Side-chain swaps in a minibinder against the ATP synthase epsilon chain

The starting design was a 92-residue minibinder that laid its strands and adjoining loops against the target, the ATP synthase epsilon chain from Candidatus Paracaedibacteraceae. All structures and effects on binding were computed, and none was tested experimentally.

Target: MVKHLIDEQINLNLLTPEKTLFTGEVSMVVIPAEEGELGVLPKHAPFATTLRAGEVKIYHNDNVSDVFTISGGFAEIVNNKCEIVADGILL

Starting design: ELRVEVFPVEGGKKIIIQPPMPPGYPIQIFIFDENDKLLALEEVDPDEFEVEDPYIVGTVRITDVNGNVYEIEIELDENGYIESATVERVDD

This is the structural model for those sequences.
């Protein structure tokens, strides 16, 4: 078990224009930022980026618990909250 | 400007190295297996790196949960962005 993830969580909201796909406390989320995959940990510095088509991987502890394939979007991280607005979902 | 380095490693493993964003935040290093399980996560304070004008250079040794050892050399430019990084597995 990776030590840094044991006791900390970040609030994640993953949305599309139609509905909320995920909301909750997670250990980490990996997002498809323009220059590659970006890991978002609890207490991440304020940050905003556009997202490419790719996978949003939601972690509970060391393991991926959910994967959403998006066609693109935008992410904003601030105050221990990560909000992702996906343009759409790919199968 | 975000500058993230992603290194594919043999066996399907992946290493993500994220710069300090903003300055004063640690460098974050993630190691994943072929199934996206997190094998290691290290935060490194760039203030502990050595100044080798015009760059700031550090070497980080990481042992993952399976006992594999990685030696990562990171070179930051004068503004704190990652200029280069190299990854070497020390133990198979």
């Amino acid at each position: 078990m990776v030590k840094h993830l044991i006791d900390e969580q970040i609030n994640l909201n993953l949305l599309t224009p139609e509905k909320t796909l995920f909301t909750g406390e997670v250990s980490m989320v990996v997002i498809p930022a323009e220059e590659g995959e970006l890991g978002v940990l609890p207490k991440h510095a304020p940050f905003a980026t556009t997202l490419r088509a790719g996978e949003v991987k939601i972690y509970h502890n060391d393991n991926v618990s959910d994967v959403f394939t998006i066609s693109g979007g935008f992410a904003e991280i601030v105050n221990n909250k990560c909000e992702i607005v996906a343009d759409g979902i790919l199968l | 400007e975000l500058r993230v380095e992603v290194f594919p490693v043999e066996g399907g493993k992946k290493i993500i190295i994220q710069p300090p964003m903003p300055p004063g935040y640690p460098i974050q290093i993630f190691i994943f297996d072929e199934n996206d399980k997190l094998l290691a996560l290290e935060e490194v304070d760039p203030d502990e790196f050595e100044v080798e004008d015009p760059y700031i250079v550090g070497t980080v040794r990481i042992t993952d949960v399976n006992g594999n050892v990685y030696e990562i050399e990171i070179e930051l430019d004068e503004n704190g962005y990652i200029e280069s990084a190299t990854v070497e597995r020390v133990d198979d």

Binder F30 rested on target M28, G39 and L41, and binder F32 on target M28 and Y59. Binder K14 and D36 formed salt bridges with target E37 and K57, respectively, while binder Q18 hydrogen-bonded to the backbone of target G39. Both chains had an L38 and an L41, so target residues are always labeled below, and all others belong to the binder. Each step was made on the current lead, initially the starting design.

Step 1 evaluated K14->T, F32->L and L38->I. This binder was predicted to bind more weakly than the current lead. T14 lost the salt bridge to target E37, and the smaller L32 left target M28 and only grazed target Y59. I38 reached both of those residues, apparently without making up the loss.

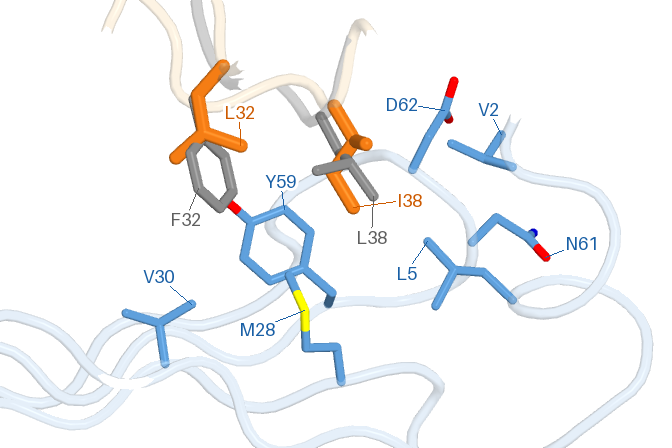
L38->I and F32->L near target M28, Y59 and D62, with old side chains gray, new ones orange and target residues blue. Dashes in these pictures mark polar contacts in a single prediction; a bond that most other predictions lack is treated as absent in the text.

Step 2 combined M21->W, F30->Q and K37->R, and the predicted consequence was a large loss. No reliable pose emerged. Replacing the ring that covered target M28 and L41 with a polar amide was a plausible cause, though the other swaps could have contributed.

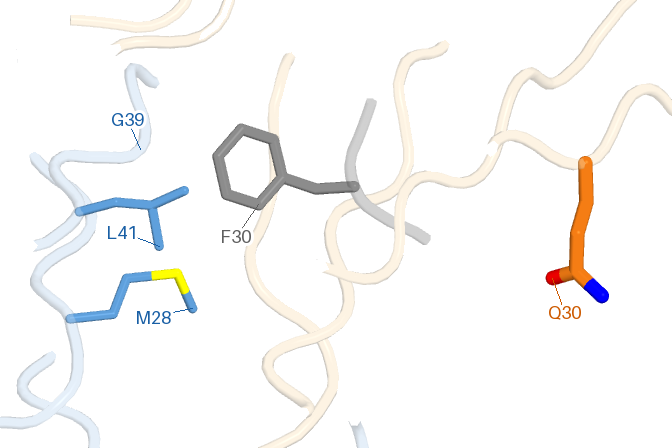
F30->Q, overlaid on the earlier pose, beside target M28, G39 and L41.

In step 3, Q28->Y, L38->Q and E43->M made the binder far inferior in predicted binding. Y28 settled against target L41, which M43 no longer touched. Q38 kept the backbone hydrogen bond to target D62 but lost leucine's contact with target L5, suggesting that a nonpolar side chain mattered there.

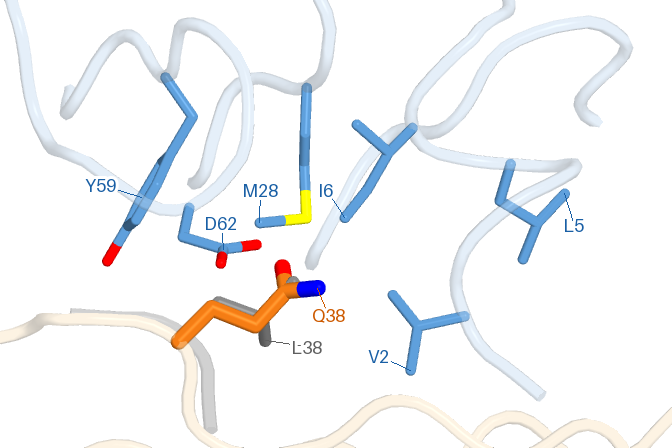
L38->Q among target L5, I6, Y59 and D62.

With Q18->N and Y55->R in step 4, modeled binding came out about equal, and the lead stayed. The shorter amide still hydrogen-bonded to target G39, perhaps preserving what mattered, while position 55 remained off the interface.

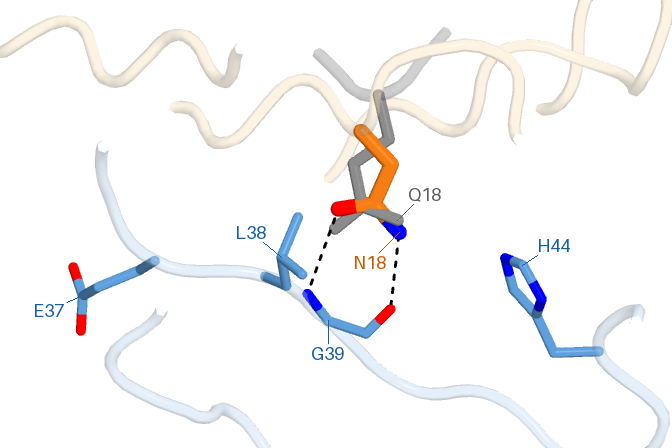
Q18->N beside target L38 and G39.

Step 5 evaluated R3->N and D36->Y. This binder was expected to bind about as strongly as the lead and was not kept. The salt bridges from positions 14 and 36 disappeared, but Y36 lay against target K57 and hydrogen-bonded to target E37, possibly an even trade. Position 3 still only brushed target E35.

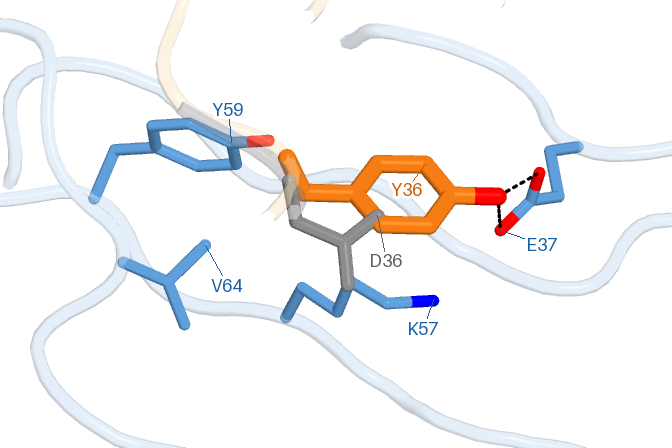
D36->Y near target E37, K57 and Y59.

Step 6 brought I16->R, Q18->S and D36->Y, for a large predicted loss. The binder could not be placed with confidence. Because Y36 had just been tolerated, suspicion fell on the bulky, charged R16 or on a serine perhaps too short to reach target G39.

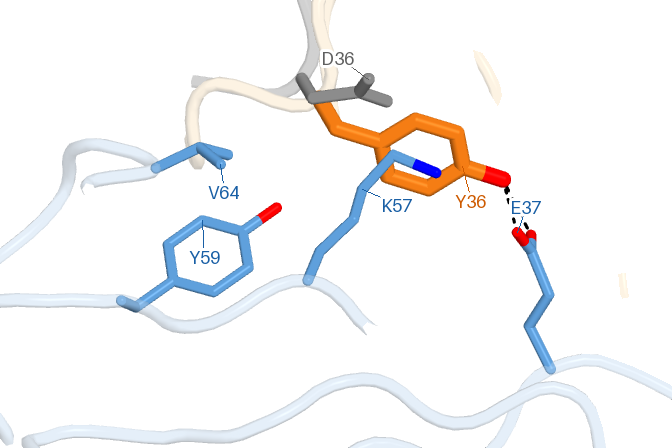
D36->Y with target E37, K57, Y59 and V64.

In step 7, K14->Y, D36->I and L41->I left predicted binding far inferior to the lead's. There was no dependable pose to inspect. The swaps removed the charged partners of target E37 and K57 and reshaped the side chain facing target L41, any of which might have hurt.

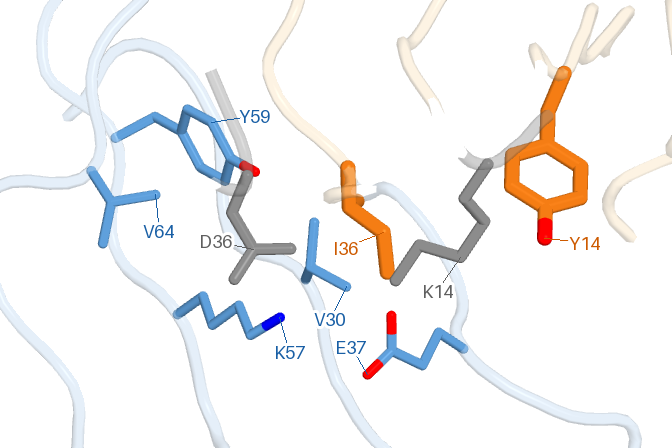
D36->I and K14->Y near target E37, K57 and Y59.

With K14->R, F30->E and F32->Y in step 8, computed binding came out far weaker, and the pose was uncertain. R14 kept its charge and Y32 its ring, so the likeliest problem was a carboxylate where F30 had covered nonpolar target M28 and L41.

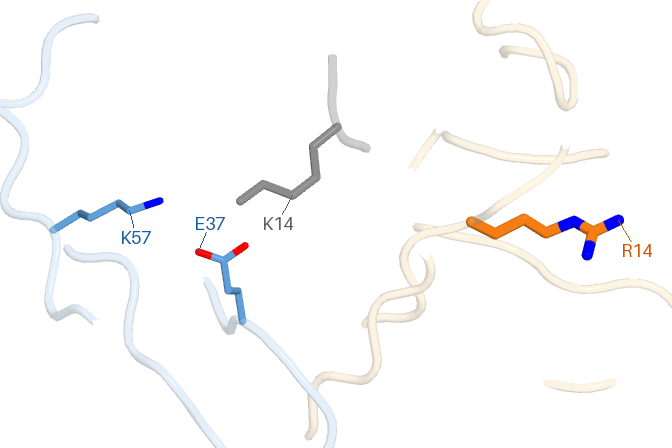
K14->R, overlaid on the earlier pose, near target E37 and K57.

Step 9 evaluated F30->E, L41->F and V44->I. This binder was predicted to bind far more weakly, again without a trustworthy pose. Every polar replacement of F30 had now accompanied such a result, pointing to a need for hydrophobic cover there, although none was made alone.

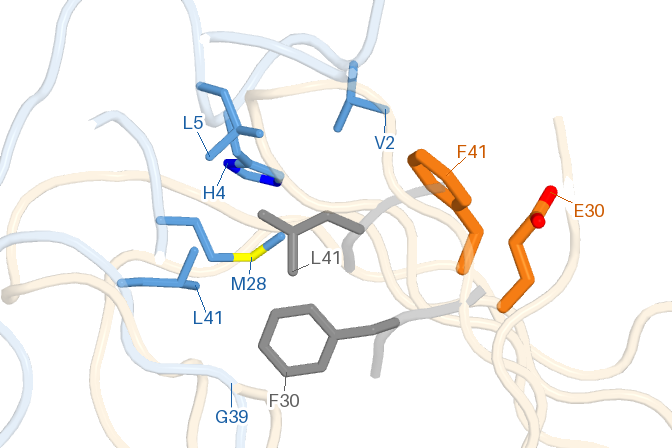
L41->F and F30->E, overlaid on the earlier pose, near target L5, M28 and L41.

Step 10 paired I16->V with F32->Y, which made no clear predicted difference, so the lead stood. Valine loosened the contact with target E37, while tyrosine covered target M28 and Y59 as phenylalanine had. That made Y32 an unlikely culprit in step 8.

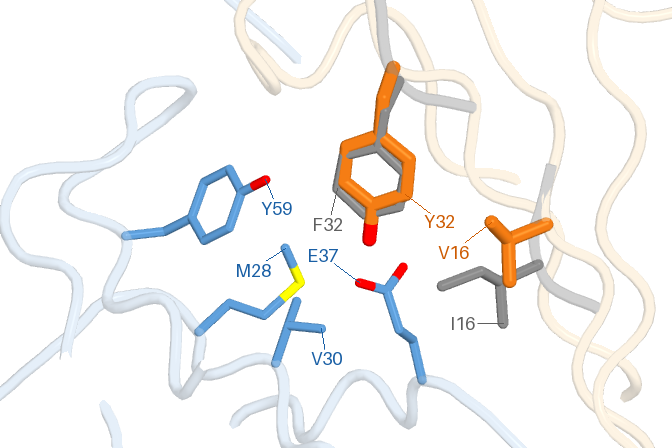
F32->Y and I16->V beside target M28, E37 and Y59.

In step 11, G12->D, Y25->W and D53->P put predicted binding on par with the lead's and were not retained. The larger W25 reached target H44 as well as target A45, but L2 slipped off target L38. Positions 12 and 53 made no lasting contact.

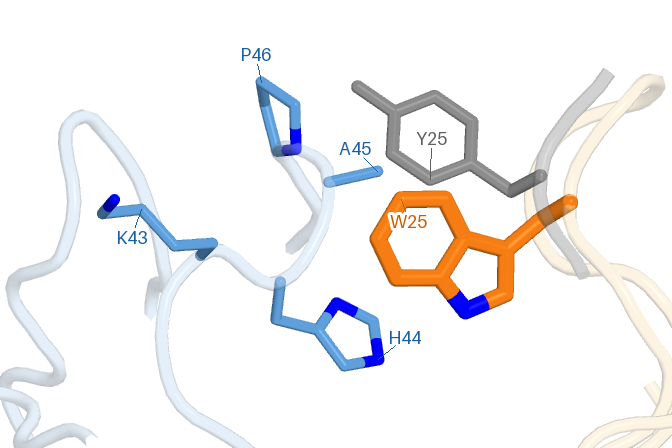
Y25->W against target K43, H44, A45 and P46.

With I16->R, F32->M and L38->K in step 12, modeled binding came out far weaker. No convincing complex formed, as with the previous R16 variant. Losing the ring over target M28 and Y59, or bringing a charge toward target L5, could also have been responsible.

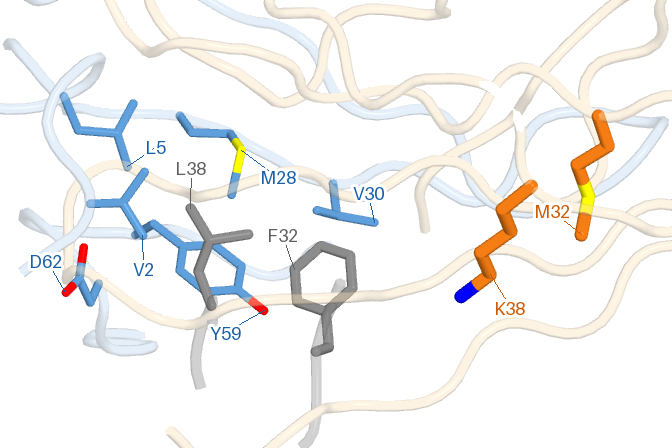
L38->K and F32->M, overlaid on the earlier pose, near target L5, M28, Y59 and D62.

Step 13 evaluated L2->F, I16->V and V65->I. This binder was predicted to bind about as strongly as the lead, which stayed. F2 traded target L38 for target E35, V16 let go of target E37, and I65 reached target L5. The gains and losses may have canceled.

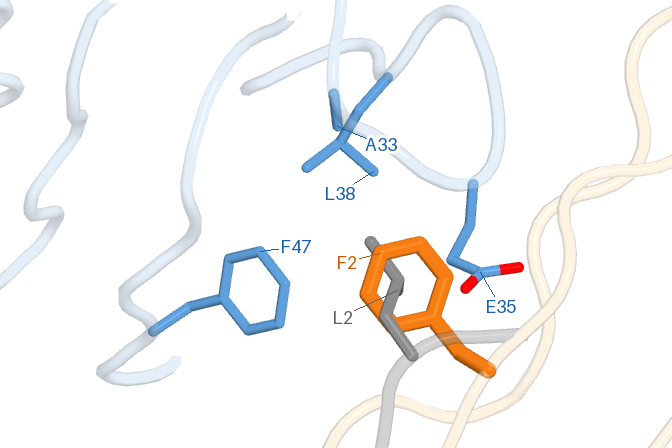
L2->F near target E35, L38 and F47.

Step 14 paired I16->M with P22->G, and the predicted consequence was a gain, making this the current lead. M16 lay against target E37 as isoleucine had. G22 gave up a faint contact with target A45, while neighboring M21 settled onto target H44 and Q18 left target L38. A freer loop or the more adaptable methionine might have helped, but their effects were not separated.

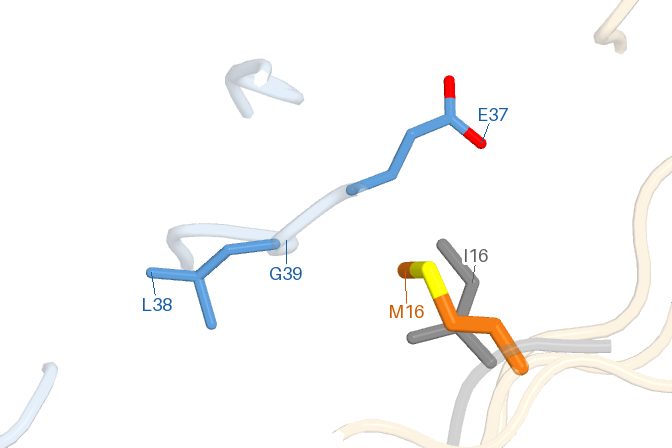
I16->M beside target E37, L38 and G39.

In step 15, F7->I and K13->Y left the binder on par with the new lead in predicted binding and were dropped. Neither position held a target contact before or after. Small rearrangements elsewhere, such as L38 trading target M28 for target I6, seemed to balance out.

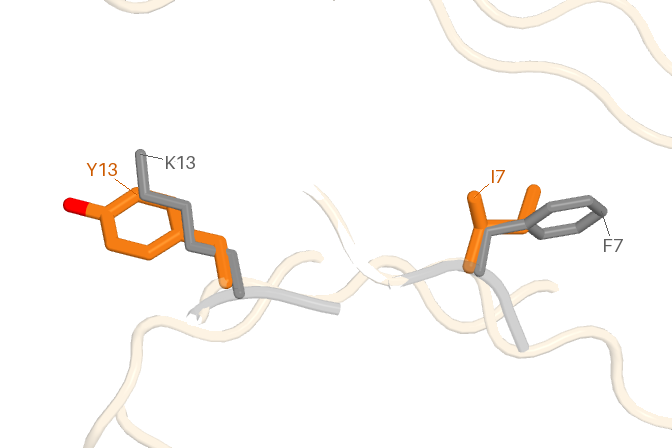
F7->I and K13->Y, with no target residue close enough to draw.

With I56->R, V65->S and Y81->R in step 16, computed binding came out stronger, and all three joined the lead. Neither arginine engaged the target, and S65 lost valine's contact with target M1. Elsewhere, Q28 closed onto target L41 and binder L38 onto target I6. The benefit may have been indirect, since the swapped residues' own contacts did not explain it.

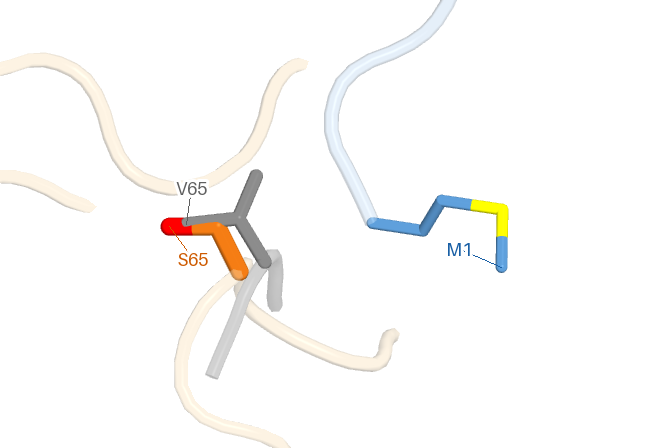
V65->S near target M1.

Step 17 evaluated N35->Y, L39->W and A40->W. This binder was expected to bind more weakly than the current lead. Y35 lost a faint contact with target V64, W39 grazed target V2, and W40 reached target M1. Meanwhile, L38 came away from target I6 and M28, so the added bulk may have disturbed existing packing.

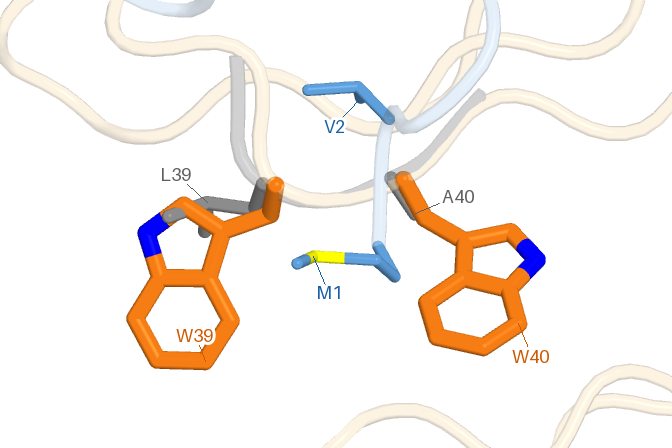
A40->W and L39->W beside target M1 and V2.

Step 18 combined E1->G, P8->R and N79->D, for a predicted gain that made this the current lead. E1 had sat near the likewise negative target E35, and glycine plausibly relieved that repulsion. R8 and D79 stayed off the interface, though indirect contributions could not be excluded.

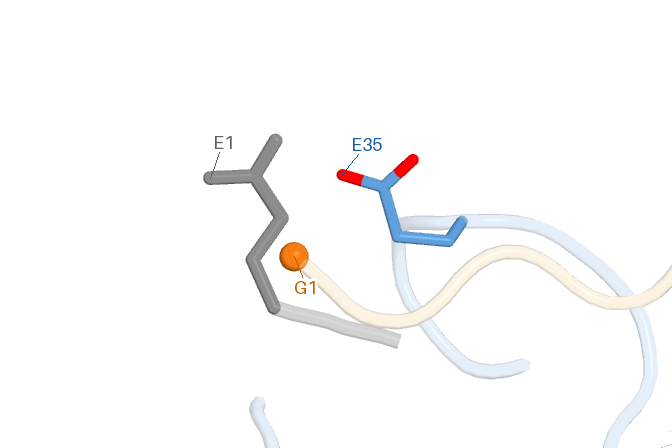
E1->G near target E35.

In step 19, G1->E, Q18->I and Q28->Y made predicted binding far inferior to the lead's. E1 restored the like charge beside target E35. I18 touched target L38 and G39, but its side chain could not supply glutamine's hydrogen bond. Y28 kept the contact with target L41, yet it had also accompanied the large loss in step 3, so all three swaps remained suspects.

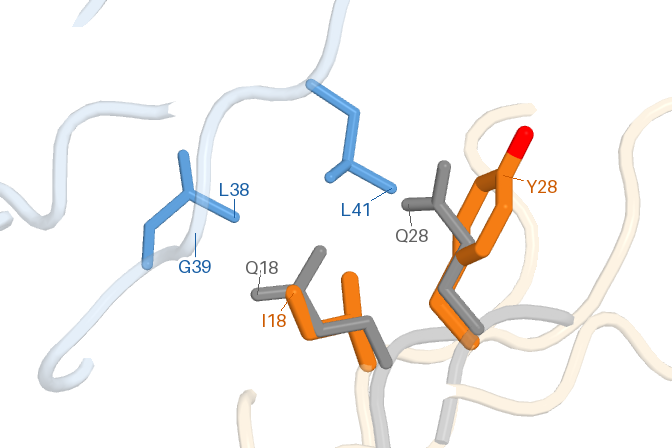
Q18->I and Q28->Y beside target L38, G39 and L41.

The best design was the lead from step 18, predicted to bind far better than the start. It carried E1->G, P8->R, I16->M, P22->G, I56->R, V65->S, N79->D and Y81->R, and its interface was modeled with confidence.

Final design: GLRVEVFRVEGGKKIMIQPPMGPGYPIQIFIFDENDKLLALEEVDPDEFEVEDPYRVGTVRITDSNGNVYEIEIELDEDGRIESATVERVDD

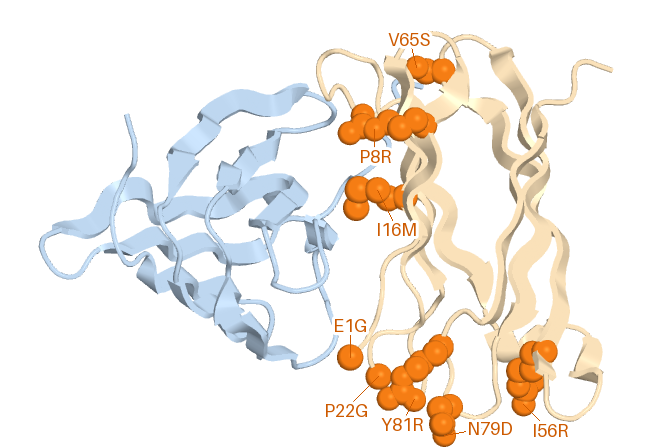
The final complex, with the target pale blue, the binder pale orange and side chains that differ from the start as orange spheres.

Against this target, the predictions favored a hydrophobic center: phenylalanine at binder position 30 over target M28 and L41, phenylalanine or tyrosine at 32 over target M28 and Y59, and leucine at 38 against target L5 and I6, with its backbone bonded to target D62. The best design also had L41 against target L41, Y25 on target A45, M16 on target E37, and M21, followed by a glycine, on target L38, H44 and F47.

Around that center, the predictions favored an amide at 18 to bond with the backbone of target G39, and polar partners for target E37 and K57, supplied by K14 and D36 or about equally well by Y36. They argued against an acidic residue near target E35, polar side chains at 30 or 38, loss of the ring at 32, arginine at 16, tyrosine at 28 and paired tryptophans at 39 and 40. Because every step combined swaps, each of these preferences remained an inference.